The starting design, a 77-residue minibinder, sat with helices 1 and 3 against the strands and nearby loops of a cupin domain-containing protein from Gammaproteobacteria.

Starting binder: SESIEEVLKMIMNQVQQAMAEFAAAGGDSSSSRKALKRLYPRLRPEIHKEVKDPEDRAILERALKRMFAAFGVDIED

Target: MLFPANDTAEYSGAYVTFAAAARSAWHAHPAGQHILVISGTARTGTRNGKVLEFGPGEAVWCPPGIDHWHGATPDAEMKHLVLTGVKDGENVVWKEKVSDADYSTPATTVHHSD

A model of the two together, with the target as the first chain:
């Protein structure tokens, strides 16, 4: 973790690496999370089955209370900066592991220049 | 990528330190946003000094703009 949230900054920041084919468990952020890719390609998913892929310099916002997961693609590691809001001293609620089926759902690629 | 990580760590430490020092002096969230807005122009020369690849620079600058926007600071330059 690069920095925790405090009374002056209502966000925490972390620089996180996922190995190839690795992903987080399902989780939600009570105050949301920004995900900004630094290297590699991120995969992210939500409960409606939508999966996104995005590369270096691209970012997504995960709204408060929405279950998601994030990780790397099957063939390369991914490094990203996450900025996570804090609500009542909490920034994350962890849930179950992401199945191979959910992880492998065909993705829509996000490009900034689109 | 390792140089991006080192520069990102340095930048995050400076942002955190500026916020903590300003809060200790009795500043409010509006004053903290103004302090961050003044900090950004000082960070861009450090990015250019430490990172030579133009694509890596652009990645870092986009990441900084997104980070500052999350704190309510809009960086237009």
């Amino acid at each position: 973790m690069l920095f925790p949230a405090n009374d002056t900054a209502e966000y925490s920041g972390a620089y996180v690496t996922f190995a190839a084919a690795a992903r987080s468990a399902w989780h939600a952020h009570p105050a949301g999370q920004h995900i900004l890719v630094i290297s590699g390609t991120a995969r992210t998913g939500t409960r409606n089955g939508k999966v996104l892929e995005f590369g270096p310099g691209e970012a997504v916002w995960c709204p408060p209370g929405i279950d998601h997961w994030h990780g790397a693609t099957p063939d390369a590691e991914m490094k990203h900066l996450v900025l996570t809001g804090v609500k009542d001293g909490e920034n994350v609620v962890w849930k179950e592991k992401v199945s191979d089926a959910d992880y492998s759902t065909p993705a829509t690629t996000v490009h900034h220049s689109d | 990528s390792e140089s991006i990580e080192e520069v990102l760590k340095m930048i995050m430490n400076q942002v955190q330190q500026a916020m903590a020092e300003f809060a200790a002096a009795g500043g409010d969230s509006s004053s903290s946003r103004k302090a961050l807005k003044r900090l950004y122009p000082r960070l861009r020369p450090e990015i250019h000094k430490e990172v030579k690849d133009p694509e890596d620079r652009a990645i870092l600058e986009r990441a900084l703009k997104r980070m500052f926007a999350a704190f309510g600071v809009d960086i237009e330059d």

On binder helix 1, Ile4, Glu5 and Leu8 covered a patch formed by target Tyr15, Ile38 and Leu81, while Met12 and Gln16 met target Phe3. Binder helix 3 ran from Ile59, on target Ile38 and Pro56, to Phe71, on target Phe3 and Tyr11. All structures and binding changes here were computed, and none was measured in the lab.

The first step was Q16E/S32D/A63S. Binder Gln16 had rested on target Phe3, Ala63 had grazed target Leu36, and Ser32 had no steady contact. Introduced into the starting design, these mutations produced a predicted loss in binding. No reliable pose emerged, possibly because charge and polarity were added beside nonpolar surface.

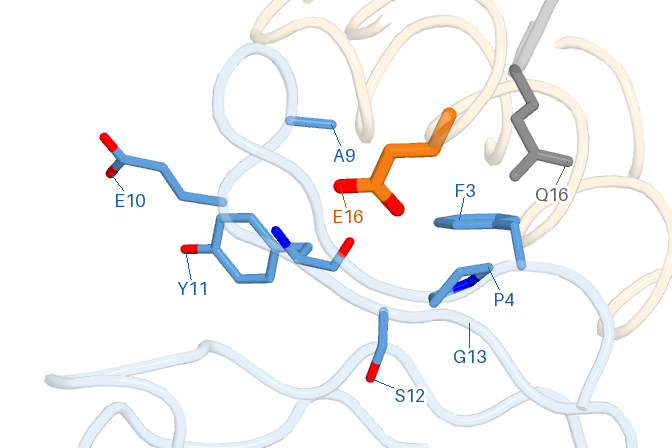
Q16E laid onto the earlier pose near target Phe3 and Tyr11, with the old side chain gray, the new one orange and target residues blue. Throughout, dashed lines are the polar contacts of just the one model drawn; a bond that most other predictions lack is treated as absent in the text.

E5K/A63S/R66M changed binder Glu5, which lay on target Tyr15, Arg66, which lay on target Ala59, and again Ala63. Binding-wise, the variant was predicted to be impaired. It could not be placed with confidence, and the repeated serine could not be separated from the two charge changes.

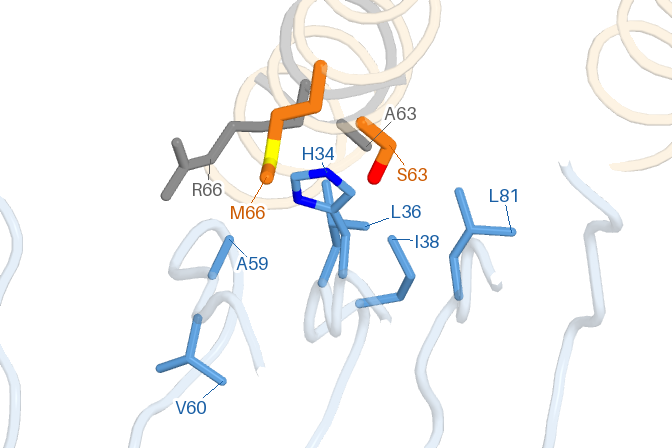
R66M and A63S laid onto the earlier pose near target Leu36 and Ala59.

R62G/R66S shortened two helix 3 arginines. Besides Arg66 on target Ala59, this removed Arg62, which touched target Gly57 and His112 and formed a salt bridge with target Glu58. The swap was expected to leave a weaker binder. The pose became uncertain; glycine cannot supply that salt bridge and may also have loosened the helix.

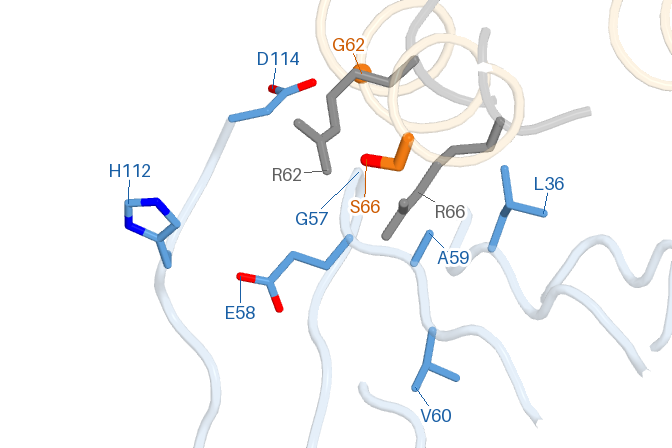
R66S and R62G near target Glu58, Ala59 and His112.

R62K/M67L revisited binder Arg62 and replaced Met67, which sat on target Leu83. Tighter binding was computed, and this variant became the current lead. Lys62 kept the bridge to target Glu58, while Leu67 settled on target His34 and Leu36. Binder Gln16 gained a hydrogen bond to the target Tyr11 backbone, and Ala63 reached target Gly57. The pair may have seated the helix better while preserving its charge.

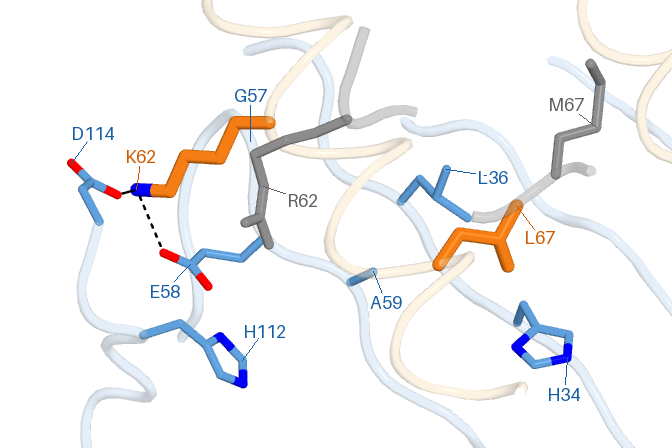
R62K and M67L near target His34, Leu36 and Glu58.

Next came Q16M/M19R/D77N. Binder Gln16 now hydrogen-bonded to the backbone of target Pro4 and Tyr11, Met19 lay on target Tyr11 and Leu83, and Asp77 brushed target Asp114. After these mutations, predicted affinity was lower. No dependable pose remained. Methionine cannot replace the glutamine's hydrogen bonds, and arginine probably suited the nonpolar patch poorly.

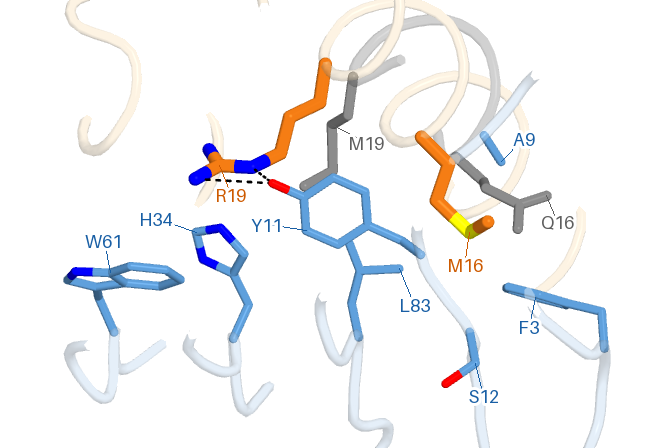
Q16M and M19R near target Phe3, Tyr11 and Leu83.

In K9Q/A58R/A63L, binder Lys9 had touched target Leu2, Ala58 had no steady partner, and Ala63 had lain against target Leu36 and Gly57. Introduced into the current lead, the set produced essentially no net change in predicted binding and was not kept. The pose shifted: Leu63 also reached target Ile38, binder Glu5 paired with target Lys79, and Arg58 found no partner. Binder Gln16 lost its hydrogen bonds, perhaps offsetting the gains.

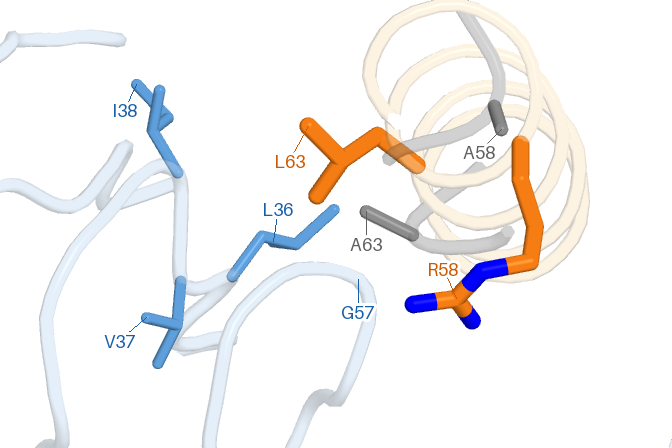
A63L and A58R with target Leu36, Ile38 and Gly57.

F22A/A63L/R66N combined the same Ala63 mutation with changes at binder Phe22, which had no steady contact, and Arg66, which by now formed salt bridges with target Glu58 and Asp114. In the prediction, binding was greatly improved, making this the current lead. In a shifted pose, Leu63 covered target Leu36 and Gly57, and Asn66 hydrogen-bonded to the latter's backbone. Binder Glu5 paired with target Lys79, Lys9 met target Tyr15, and Ala70 met target His34. Since Leu63 had brought no net gain in the previous combination, the benefit probably depended on its companions.

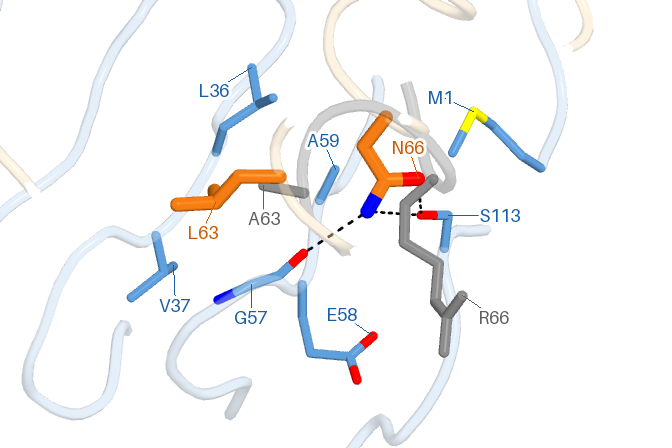
R66N and A63L near target Leu36, Gly57 and Ala59.

M12H/N66D altered binder Met12, which rested on target Leu81, and Asn66, the hydrogen-bond partner of target Gly57. Swapping these in was predicted to leave a much weaker binder. No convincing pose was found. Aspartate lacks asparagine's donor group and would bring negative charge near target Glu58, while histidine may have been too polar for the leucine.

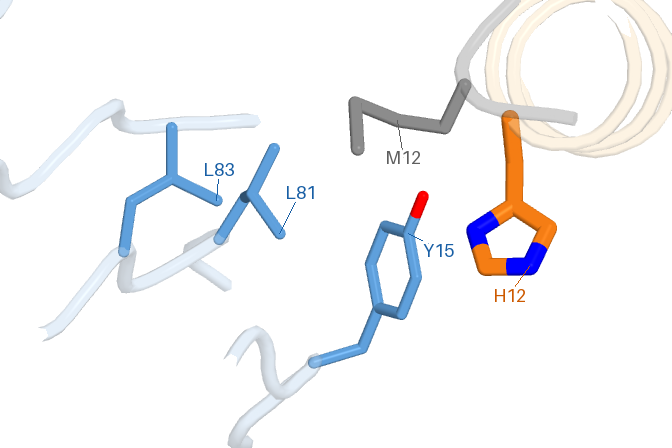
M12H laid onto the earlier pose near target Tyr15, Leu81 and Leu83.

L67I/A69S/A70D all fell on helix 3. Binder Leu67 had lightly touched target Leu36, Leu81 and Leu83, Ala69 had no steady contact, and Ala70 had sat against target His34. Far weaker binding was computed. Ile67 met target Leu81, and Asp70 even hydrogen-bonded to target His34. That bond may not have repaid the cost of burying a charge, and all three new residues favor helices less.

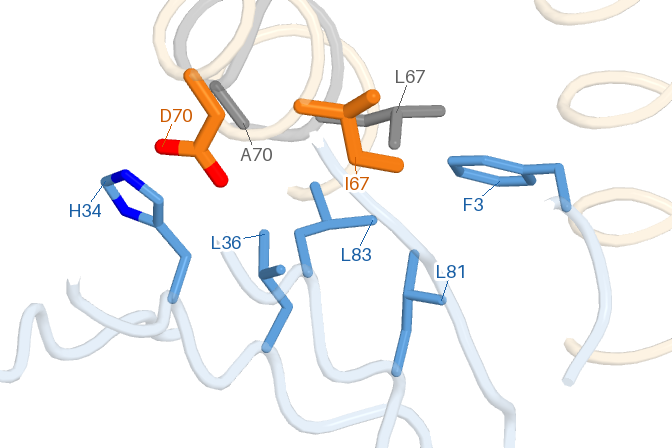
A70D and L67I near target His34, Leu36 and Leu81.

I59A/L63M/A70Q changed binder Ile59, on target Pro56, Leu63, on target Leu36 and Gly57, and again Ala70. Afterward, the modelled affinity was much lower. The pose was unresolved, plausibly because nonpolar contact was trimmed at one end of the helix while bulk was added at the other.

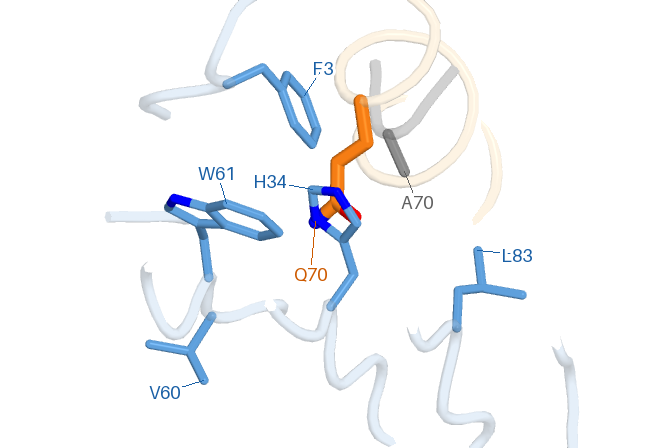
A70Q laid onto the earlier pose near target His34 and Trp61.

K62Q/L63Y/F71L replaced Leu63 along with binder Lys62, the partner of target Glu58, and Phe71, which lay on target Tyr11 and Leu83. Introduced into the current lead, it produced a large predicted loss in binding. With no trustworthy pose, the lost charge, the bulkier tyrosine and the missing ring at position 71 all remained possible causes.

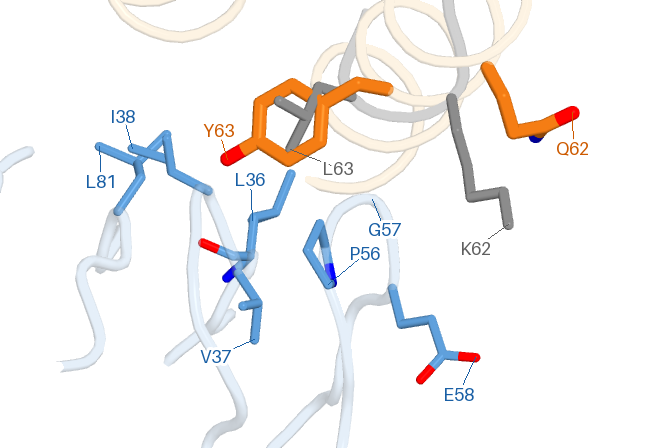
L63Y and K62Q near target Leu36, Gly57 and Glu58.

For I4F/K9P/A69L, binder Ile4 had only brushed target Ile38, Lys9 had lain on target Tyr15, and Ala69 had no steady partner. Binding-wise, this variant was computed to be severely impaired. Phe4 sat on target Ile38, but Pro9 hardly reached target Tyr15, and binder Leu8 lost target Leu81. Proline, lacking a backbone NH, probably distorted helix 1.

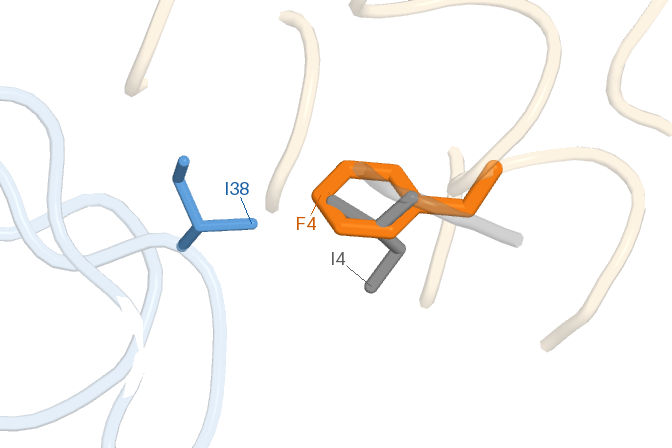
I4F beside target Ile38.

M12H/A70G/F71I changed the binder residues resting on target Leu81, His34 and the Tyr11–Leu83 pair, respectively. The exchange was expected to leave a far weaker binder. As with the earlier His12 variant, no firm pose resulted, though glycine's flexibility or the loss of the aromatic ring could also have been responsible.

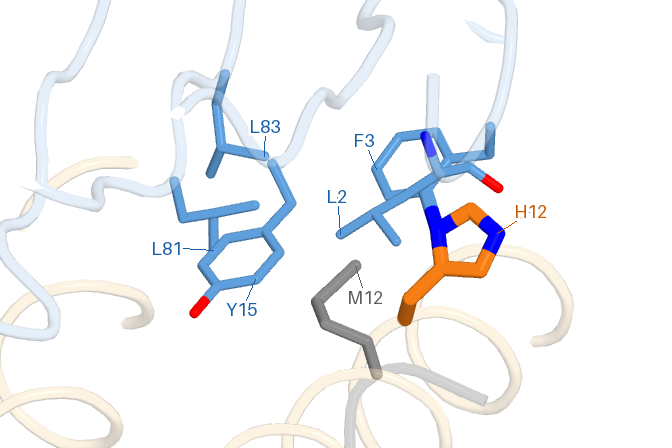
M12H near target Phe3, Tyr15 and Leu81.

I4V/S29Y/L63W involved binder Ile4, at the edge of target Ile38, Ser29, on helix 2 without a steady contact, and Leu63, over target Leu36 and Gly57. The computed result was much weaker binding. Tyr29 reached target Thr8 and Ala9, and Trp63 spread onto target Ile38 and Leu81. However, binder Leu8 lost target Tyr15 and Leu81, and Lys9 also left the tyrosine, suggesting that the large ring displaced helix 1.

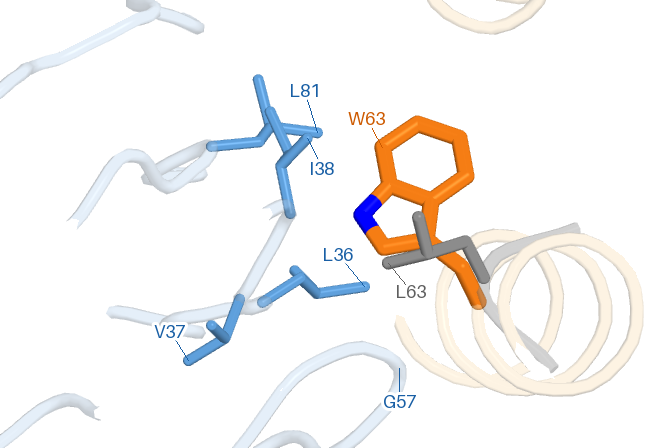
L63W among target Leu36, Ile38, Gly57 and Leu81.

I4V/S29K/K49R returned to binder Ile4 and Ser29 and included Lys49, another helix 2 residue without a steady contact. After these mutations, predicted affinity was about the same, and the current lead stayed. Lys29 formed a salt bridge with target Glu10, perhaps too exposed to add much. Val4 still grazed target Ile38, making it an unlikely main cause of the previous loss.

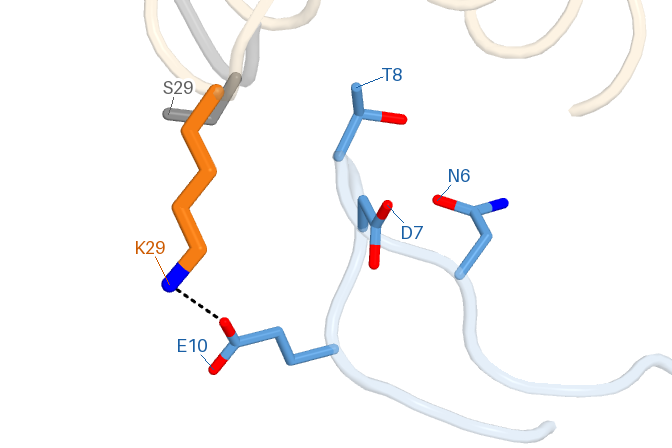
S29K near target Thr8 and Glu10.

M12I/L63S/F71W replaced binder Met12, on target Leu81, Leu63, on target Leu36 and Gly57, and Phe71, on target Tyr11 and Leu83. Together they produced a steep loss in predicted binding. The pose shifted, with Ile12 also touching target Leu2 and Phe3, Ser63 hydrogen-bonding to the target Val37 backbone, and Trp71 moving to target His34. Binder Glu5, Lys9 and Ala70 lost their partners, which the new contacts apparently could not make up for.

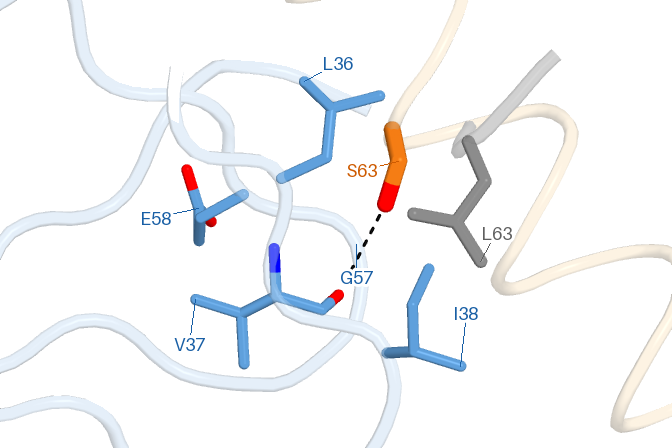
L63S near target Leu36, Val37 and Gly57.

A23K/V51S/A58R changed binder positions on helix 1, a loop and helix 3, none with a steady target contact. Binding was predicted to be improved, and the variant became the current lead. Lys23 lay against target Asp7 and Thr8, Arg58 and Lys62 both formed salt bridges with target Asp114, and Ser51 made no steady contact. Positive charge likely complemented these acidic loops. Arg58 had found no partner when tried before, so its role seemed to depend on the pose.

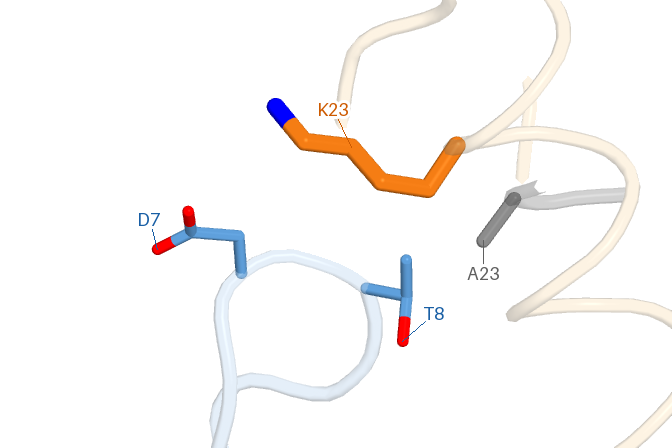
A23K beside target Asp7 and Thr8.

K23R/L63F/N66V altered that new binder lysine, along with Leu63 on target Leu36 and Asn66, bonded to target Gly57. Swapping them in was predicted to leave a much weaker binder. The pose moved: Arg23 only skimmed target Thr8, Phe63 slid toward target Leu81 and Leu83, and Val66 met target His34. Binder Met12 lost target Leu81, and the bridge from Glu5 to target Lys79 broke. The ring may have crowded helix 1, while valine could not replace the hydrogen bond.

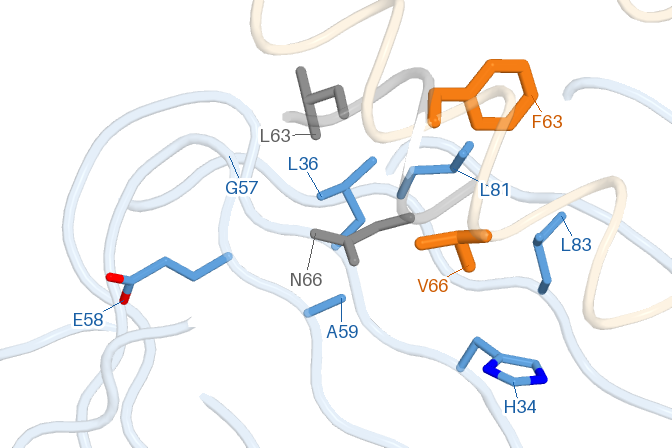
L63F and N66V near target His34, Leu36, Gly57 and Leu81.

The best design overall carried F22A/A23K/V51S/A58R/R62K/A63L/R66N/M67L. It had a confidently modelled interface and was predicted to bind far better than the start.

Final binder: SESIEEVLKMIMNQVQQAMAEAKAAGGDSSSSRKALKRLYPRLRPEIHKESKDPEDRRILEKLLKNLFAAFGVDIED

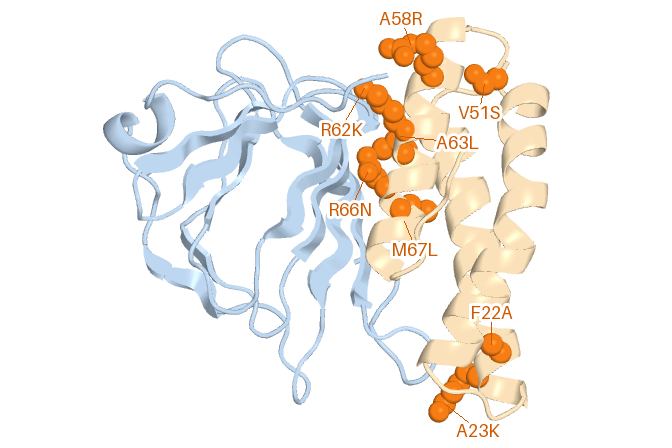
The final complex, with the target pale blue, the binder pale orange and side chains that differ from the start as orange spheres.

For this target, the predictions favored a closely fitted nonpolar center: binder Leu8 and Met12 over target Leu81 and its neighbors, Ile59 on target Pro56, Leu63 on target Leu36 and Gly57, a small Ala70 against target His34, and Phe71 on target Tyr11 and Leu83. Around it they favored complementary polar groups, with binder Glu5 facing target Lys79, Asn66 bonding to the target Gly57 backbone, and positive side chains at binder positions 23, 58 and 62 facing the acidic patches at target Asp7, Glu58 and Asp114.

The predictions disfavored variants with aromatic rings or serine at binder position 63, histidine at 12, aspartate at 66 or 70, no charge at 62, a replacement for Phe71, or helix-breaking residues at the interface. Because mutations always came in groups, these preferences remain inferences. New contacts did not by themselves raise predicted binding, especially when they came at the expense of those holding helix 1 in place.